# Editing a minibinder against ribosome-recycling factor

The starting design was a 64-residue minibinder with three helices resting against ribosome-recycling factor from Mycoplasma capricolum subsp. capricolum.

Target sequence: MTDLILKNAELQMKETIDAYVIHLRQIRTGKASGAILDKVMVNYYGSLMPLNQISQITTPEPNLIIIKPYDRNVITEAVGAIHKADLGLNPISDATLIRIPIAPLTEDVRKNLVKKVHKELEGYKIRIRNIRRDAIDEIKKVENISKDLISDNEDKIQQITDKFIKQLDDLTKEKERELMTI

Starting binder: SPYLKFLRNVVKFIAKQKGISKKEAIELLLSKFEKAEKKHKDKEDQETLKELKKILREIKKEVE

Co-folded model of the target and the binder:
């Protein structure tokens, strides 16, 4: 009975971590990445094709994306598709390449993103602590449970909680490092 | 050739997207390349399309 309660709490905490990882990925670091173009679809001779399937996409510098279509005849369609995606990008093309300059994040924007990440971290920590509290409440409702068994399970859920809080902190520290790296 | 992997991927996507065979996707694409080749005056663009057609015909032999 109590083992199932602890297992369910751990699963919910893991789901909370997974949600935080997905959320952190959505926060751009301001460095050039081909991933920004993953959803760009290009009309290639009557068929919609992902840009990254018909082009070599590289980031030779932190502030520059280079797109080299395998078929240079598609460059006009590719530029139009990038504009249609409305990503705030300013592609510049020639006969063979598309160049996308990526403006670096200003110091003020970087500081605001770090503050946002920390605010959101506290929300995720609250979710973890709420899962712990609900698990403890469930343990105390088990029929004929001894005081010693309650205390043992409270210690176990606290250890599980501390593990996931540390994971949240570690993920946040890595994201801060990415945001502060030029 | 960098075009071989590229064209295999294009054929696969067209076939899946249109619900047709790889052979049918290849024939469709060859027709489009031939039409585009006639319209282009740039020598490099024409040579690129000729190379793409050559490789696409090689892929057609693989699916047969």
């Amino acid at each position: 009975m109590t083992d199932l309660i602890l297992k369910n709490a751990e699963l919910q905490m893991k789901e909370t971590i997974d949600a935080y990882v997905i959320h952190l990925r959505q926060i751009r670091t301001g460095k050039a990445s081909g991933a920004i173009l993953d959803k760009v679809m290009v009309n290639y001779y009557g068929s919609l094709m992902p840009l990254n399937q018909i082009s070599q996409i590289t980031t030779p510098e932190p502030n520059l994306i280079i797109i080299k279509p395998y078929d240079r005849n598609v460059i006009t369609e590719a530029v139009g598709a990038i504009h249609k995606a409305d990503l705030g990008l300013n592609p510049i093309s020639d006969a063979t390449l598309i160049r996308i300059p990526i403006a670096p994040l200003t110091e003020d924007v970087r500081k605001n993103l770090v503050k946002k990440v920390h605010k959101e971290l506290e929300g995720y920590k609250i979710r973890i602590r709420n899962i712990r509290r609900d698990a403890i409440d469930e343990i105390k409702k088990v029929e004929n449970i001894s005081k010693d068994l309650i205390s043992d399970n409270e210690d176990k859920i606290q250890q599980i909680t501390d593990k996931f809080i540390k994971q949240l902190d570690d993920l946040t520290k890595e994201k801060e490092r990415e945001l502060m790296t030029i | 050739s960098p075009y071989l992997k590229f064209l295999r991927n294009v054929v696969k996507f067209i076939a899946k997207q249109k619900g047709i065979s790889k052979k049918e996707a290849i024939e469709l694409l060859l027709s489009k390349f031939e039409k585009a080749e006639k319209k282009h005056k740039d020598k490099e663009d024409q040579e690129t399309l000729k190379e793409l057609k050559k490789i696409l015909r090689e892929i057609k032999k693989e699916v047969e």

The binder's first helix laid Phe6, Val10 and Phe13 across a largely hydrophobic patch formed by target Tyr44, Met49, Pro50, Ile54 and Tyr70. Its second helix gathered Lys32, Phe33 and Ala36 around target Tyr45, while the third faced target Asp71, Arg72 and Asn73.

All structures and binding outcomes here are computed predictions, with no affinity measurements behind them. Each trial edited the running best and was compared with it, and edited residues always belong to the binder.

## 1. Phe13 to Tyr, Gln17 to Ile, Lys18 to Thr

This combination was predicted to bind worse. On the first helix, Tyr13 kept phenylalanine's packing against target Met49 and Pro50, while Thr18 lost lysine's faint contact with target Gly46 and Ser47. Gln17 had hydrogen-bonded to the backbone of target Leu48, which isoleucine's nonpolar side chain only grazed. That missing bond was a plausible cost, though the edits were not separated.

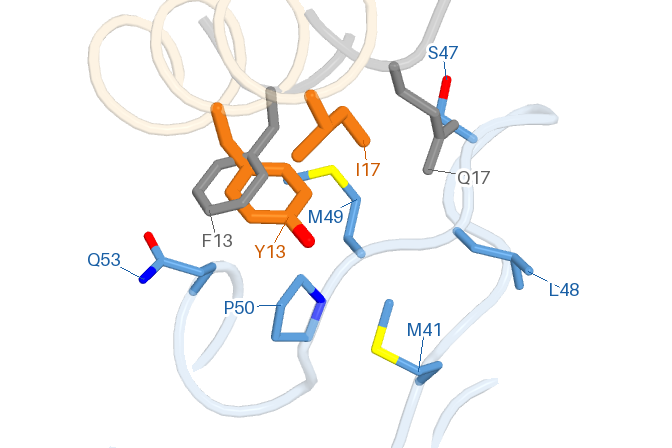
Phe13 to Tyr and Gln17 to Ile near target Leu48, Met49 and Pro50, with old side chains gray, new ones orange and target residues blue. Only one of the repeated predictions is pictured each time, with dashes for its possible hydrogen bonds; only those that persist from model to model count as bonds in the text.

## 2. Phe6 to Ile, Lys32 to Trp

Together these edits were expected to reduce affinity sharply. Phe6 had filled the space among target Tyr44, Ile54 and Tyr70, and Lys32 had lain against target Tyr45. The variant could not be placed reliably, so its contacts were unknown. Losing an aromatic ring in the patch or adding a bulky one beside Tyr45 could each have hurt.

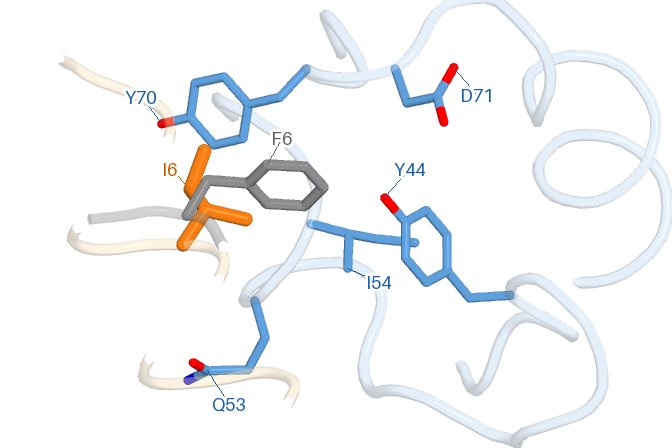
Phe6 to Ile beside target Tyr44, Ile54 and Tyr70.

## 3. Lys32 to Tyr

Made alone, this edit was predicted to weaken binding. No trustworthy model of the complex emerged. Lysine's flexible, positively charged chain can lie along an aromatic ring, and it presumably suited target Tyr45 better than a rigid, neutral tyrosine did.

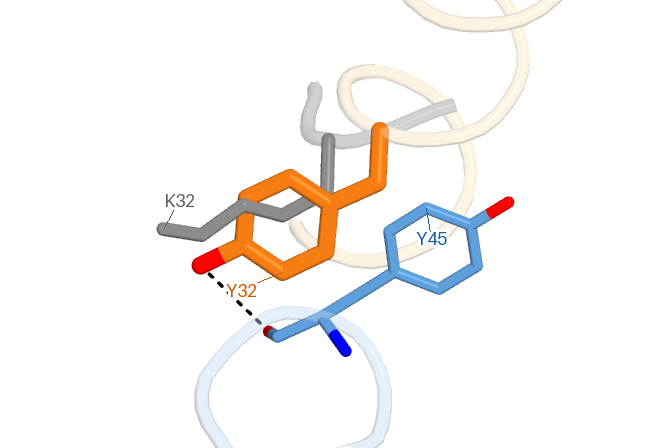
Lys32 to Tyr next to target Tyr45.

## 4. Phe13 to Lys, Gln17 to Lys, Asp45 to Phe

The expected effect was a loss of affinity, and the binder's placement was uncertain. The edits put charge where Phe13 had covered target Met49 and Pro50, replaced the glutamine bonded to target Leu48, and brought a hydrophobic ring to the polar spot by target Asn73. Any of these might have been responsible.

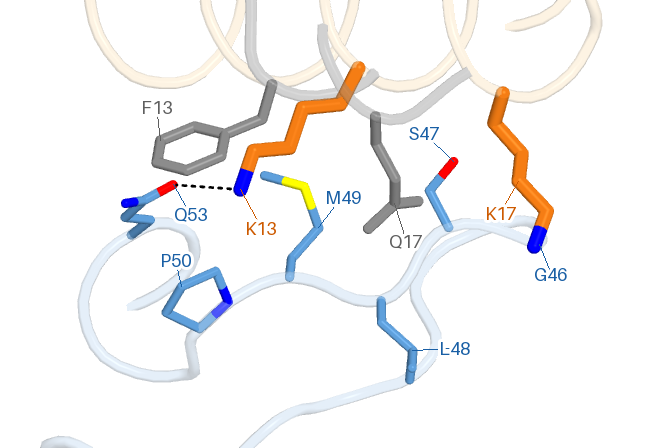
Phe13 to Lys and Gln17 to Lys by target Leu48, Met49 and Pro50.

## 5. Ala36 to Gly

The glycine variant was predicted to bind worse. Alanine's methyl group had packed against target Tyr45, whereas glycine made no lasting contact. Binder Glu44 gained packing on target Arg72, apparently without compensating. Glycine probably left a gap beside the ring and may also have loosened the second helix.

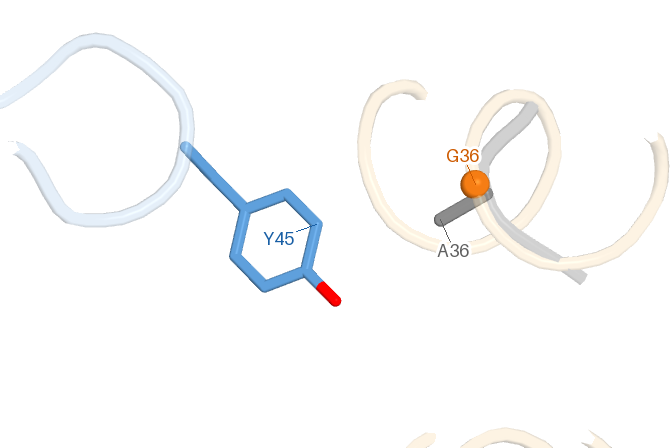
Ala36 to Gly opposite target Tyr45.

## 6. Phe33 to Val, Asp45 to Met, Leu52 to Trp

A large drop in affinity was expected from this set. Phe33 had touched both target Tyr44 and Tyr45, a span that valine would struggle to cover. On the third helix, Asp45 had met target Asn73 and Leu52 had met target Asp71, and both became bulkier. Without a dependable model, the cause stayed unresolved.

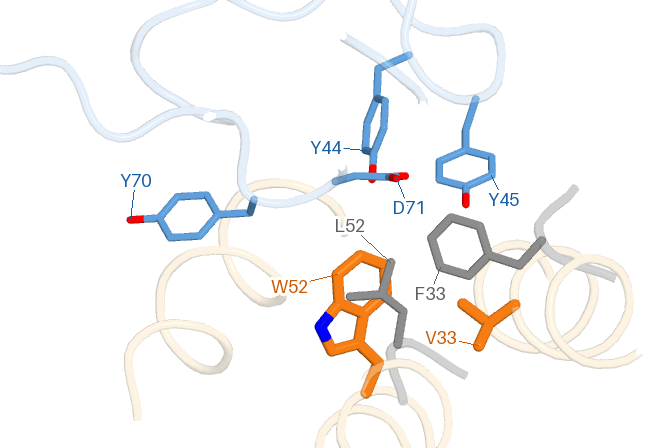
Leu52 to Trp and Phe33 to Val around target Tyr44, Tyr45 and Asp71.

## 7. Gln17 to Tyr

This variant was predicted to bind far worse. Its position on the target was too uncertain to read contacts from. Glutamine's slender amide had reached the backbone of target Leu48 on a strand, and a large ring likely could not reproduce that geometry. This fitted the earlier sets that replaced Gln17, and here the edit stood alone.

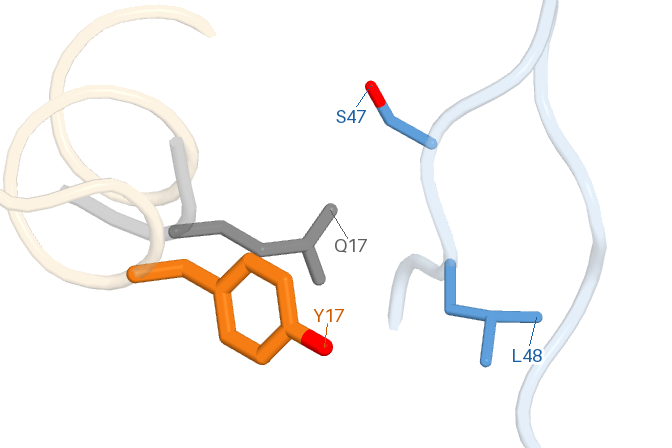
Gln17 to Tyr beside target Ser47 and Leu48.

## 8. His40 to Leu

Leucine at this loop position was expected to enhance affinity. His40 had packed on target Asn73, and Leu40 only brushed it, but the backbone of binder Asp45 gained a hydrogen bond to that asparagine. The benefit may therefore have been indirect, with the loop letting the third helix settle more favorably. The edit was carried forward.

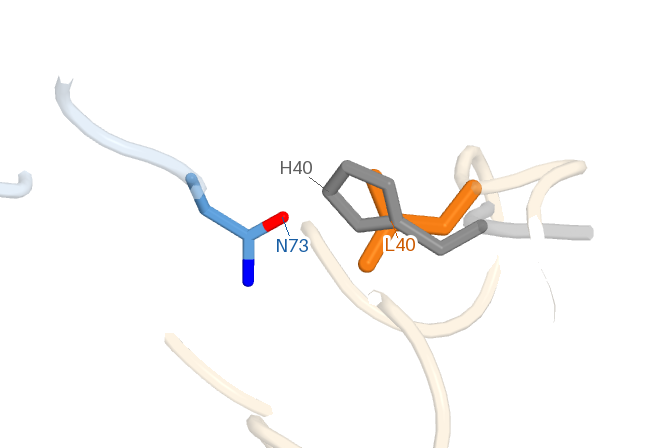
His40 to Leu near target Asn73.

## 9. Asp42 to Asn

Predicted binding was essentially unchanged. Asp42, in the same loop, had only skimmed target Arg72, and asparagine made no persistent contact. Elsewhere, binder Tyr3 gained packing on target Tyr70 while Phe6 lost it on target Asp71. This peripheral charge seemed to matter little, and the edit was not kept.

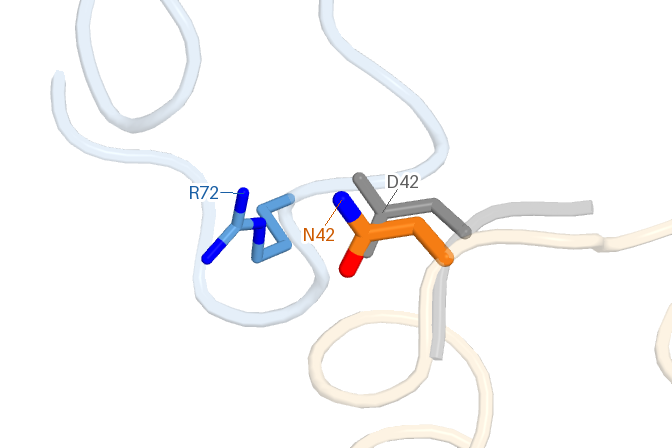
Asp42 to Asn near target Arg72.

## 10. Phe13 to Met, Asp45 to Asn

The pair was predicted to bind better. Flexible Met13 preserved the packing on target Met49 and Pro50 and also reached Gln53. In the running best, Asp45 had formed a salt bridge with target Arg72. Asn45 traded it for hydrogen bonds to Arg72 and Asn73, packed against both, and retained the backbone bond to Asn73.

Nearby, binder Ile14 shifted from target Ser47 to Met49, and Tyr3 packed on target Tyr70. Wider hydrophobic coverage or an amide able to both donate and accept hydrogen bonds could explain the gain. Both edits joined Leu40 in the running best.

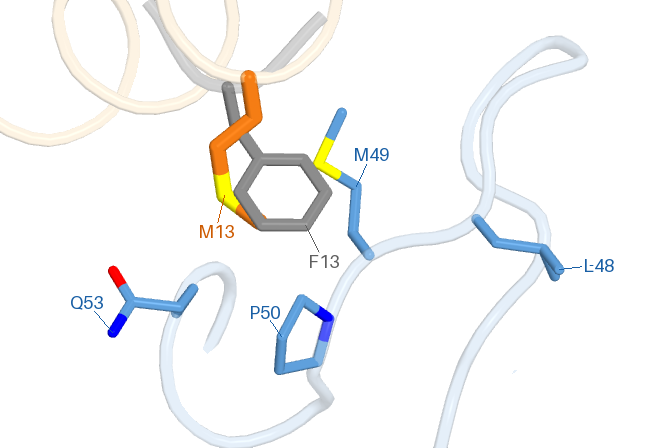
Phe13 to Met against target Met49, Pro50 and Gln53.

## 11. Pro2 to Lys, Leu52 to His

These edits left the expected affinity about level. Lys2 gave up proline's contact with target Tyr70, while His52 packed on target Asp71 as leucine had. Binder Ile14 moved back to target Ser47, and Leu40 gained packing on target Asn73. Histidine appeared tolerable beside the aspartate, but neither edit was retained.

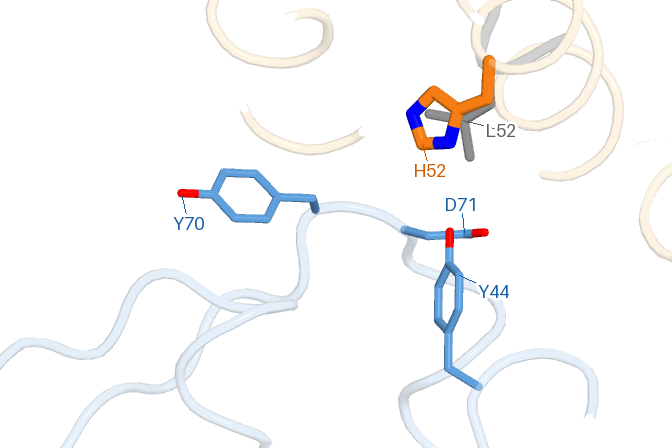
Leu52 to His near target Tyr44, Tyr70 and Asp71.

## 12. Ile14 to Leu

This swap was expected to reduce affinity. Ile14 had packed against target Met49, whereas leucine made only glancing contact with Ser47 and Met49. Since the two side chains are equal in size, the likely difference was shape, with isoleucine's branch near the backbone fitting this strand more closely.

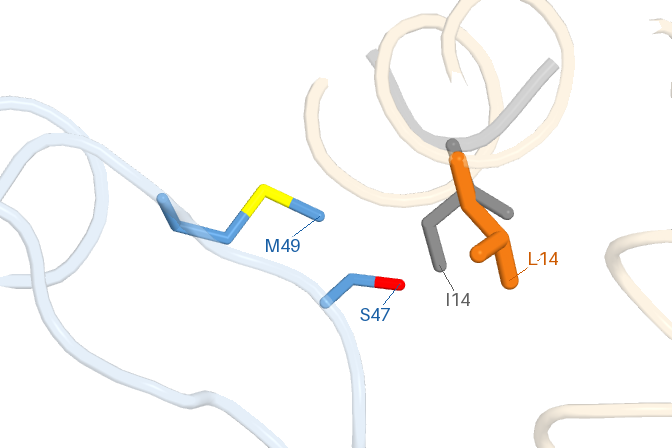
Ile14 to Leu beside target Ser47 and Met49.

## 13. Val10 to Leu, Asp42 to Gly, Asn45 to Pro

Predicted binding fell steeply. Leu10 added target Met49 to valine's contact with Tyr44, and position 42 stayed clear of the target. Pro45 lost all of asparagine's interactions with target Arg72 and Asn73. Proline lacks both a polar side chain and a backbone NH, making it the leading suspect, although it was not tested alone.

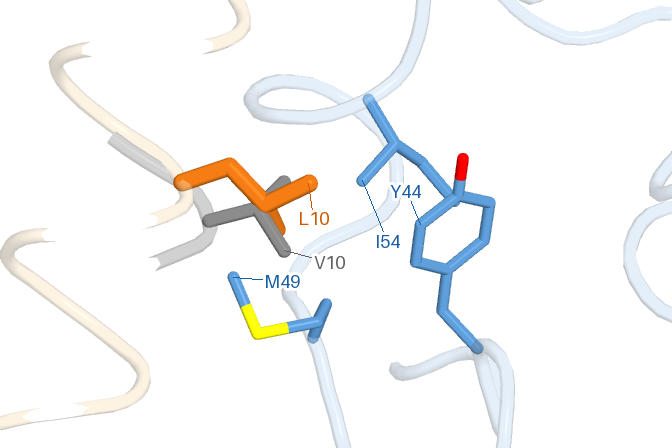
Val10 to Leu among target Tyr44, Met49 and Ile54.

## 14. Glu44 to Pro, Thr48 to Val, Leu52 to His

These third-helix edits were expected to enhance affinity. Pro44, like the glutamate before it, scarcely met target Arg72. Val48 kept threonine's packing on target Asp71 but not on Arg72, and His52 stayed against Asp71. Binder Leu49 gained contact with target Tyr45, and Ile14 switched from target Met49 to Ser47.

Proline may have stiffened the start of the helix, or valine may have improved its seating, but the contacts did not single out a cause. All three edits entered the running best.

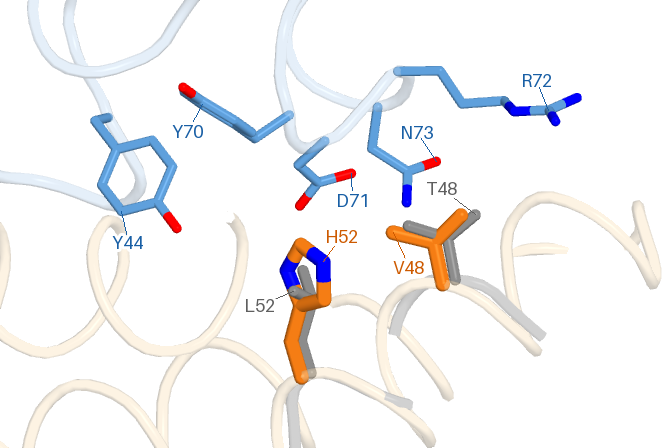
Thr48 to Val and Leu52 to His by target Tyr70, Asp71 and Arg72.

## 15. Leu29 to Ile, Leu40 to Phe, Asn45 to Val

The result was predicted to bind much worse, and in a different pose. Position 29 went from grazing target Tyr44 to grazing Leu4, and Phe40 lost leucine's light touch on target Asn73. Val45 left target Arg72 and Asn73 for Leu11, Lys14 and Glu15, with a backbone hydrogen bond to Asp18. The move suggested that the original fit had been disrupted, without revealing which edit did it.

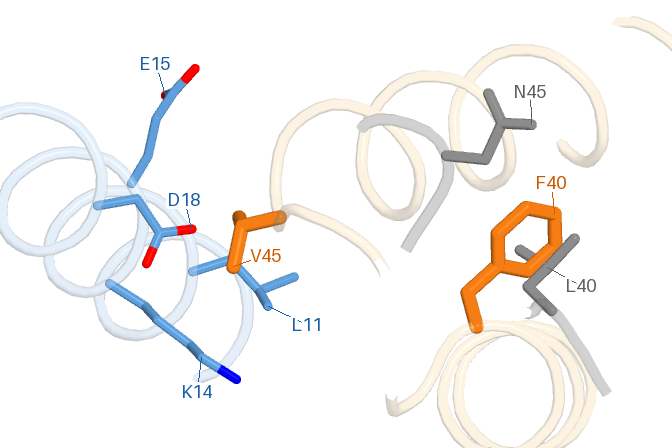
Asn45 to Val and Leu40 to Phe, with the old binder overlaid on the new pose, near target Leu11, Lys14, Glu15 and Asp18.

## 16. His52 to Tyr

Tyrosine here was expected to reduce affinity greatly. It kept the packing on target Asp71 and added a hydrogen bond to the backbone of target Tyr70. However, binder Tyr3, Val48 and Leu49 lost their contacts with target Tyr70, Asp71 and Tyr45, respectively. The longer side chain probably pushed its neighbors off the surface, costing more than the new bond supplied.

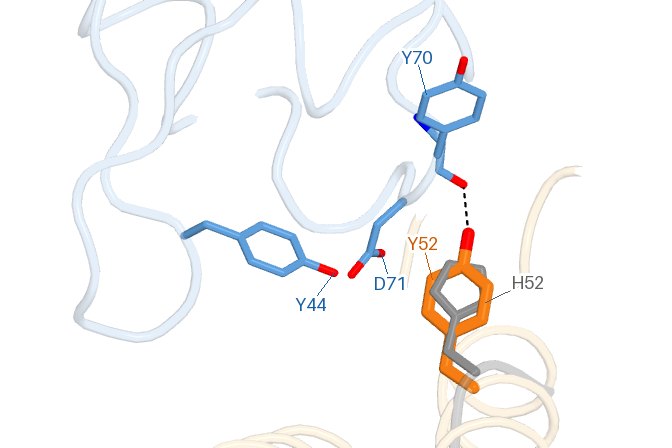
His52 to Tyr against target Tyr70 and Asp71.

## 17. Lys32 to Arg

Arginine was predicted to bind about as well as lysine. It still packed on target Tyr45, reached Gly46, and hydrogen-bonded to Ser47 and the Tyr45 backbone. Exposed bonds like these compete with water, which may explain why they brought no clear gain. The edit was not kept.

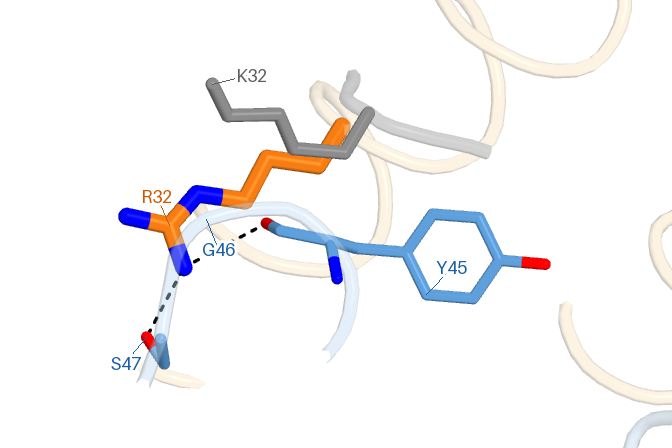
Lys32 to Arg beside target Tyr45, Gly46 and Ser47.

## What the predictions favor

The best design came from trial 14 and carried Met13, Leu40, Pro44, Asn45, Val48 and His52. It was predicted to bind far better than the start, with a confidently modelled interface.

Final binder: SPYLKFLRNVVKMIAKQKGISKKEAIELLLSKFEKAEKKLKDKPNQEVLKEHKKILREIKKEVE

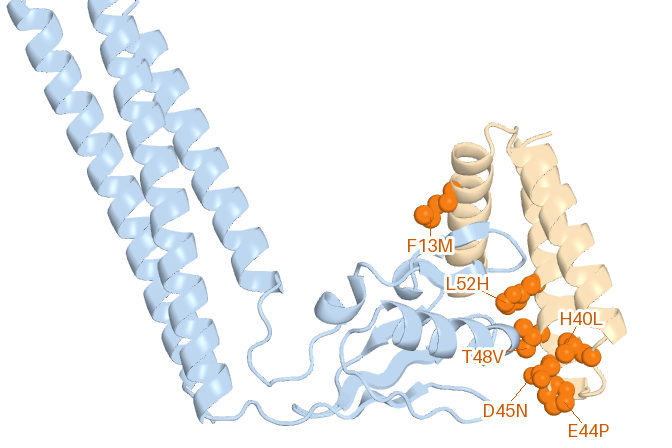
The final complex, with the target pale blue, the binder pale orange and side chains that differ from the start as orange spheres.

Along the first helix, the predictions favored hydrophobic cover: Phe6 and Val10 around target Tyr44, Met13 over target Met49 and Pro50, and isoleucine rather than leucine at 14. Polar partners bordered this patch, with Asn9 bonded to target Gln53 and Gln17 to the target's Leu48 backbone. Target Tyr45 was best surrounded by a flexible, positive side chain at 32, together with Phe33, Ala36 and Leu49.

Facing target Arg72 and Asn73, the favored design had a small polar residue at 45 whose backbone bonded to Asn73, with leucine in the nearby loop at 40. Target Asp71 accommodated moderately sized Val48 and His52.

The clearest things to avoid were tyrosine at 17, 32 or 52 and glycine at 36. Nonpolar residues at 45 also fared poorly, though only in combination with other edits. Added hydrogen bonds did not guarantee better predicted binding, particularly when surrounding packing was lost.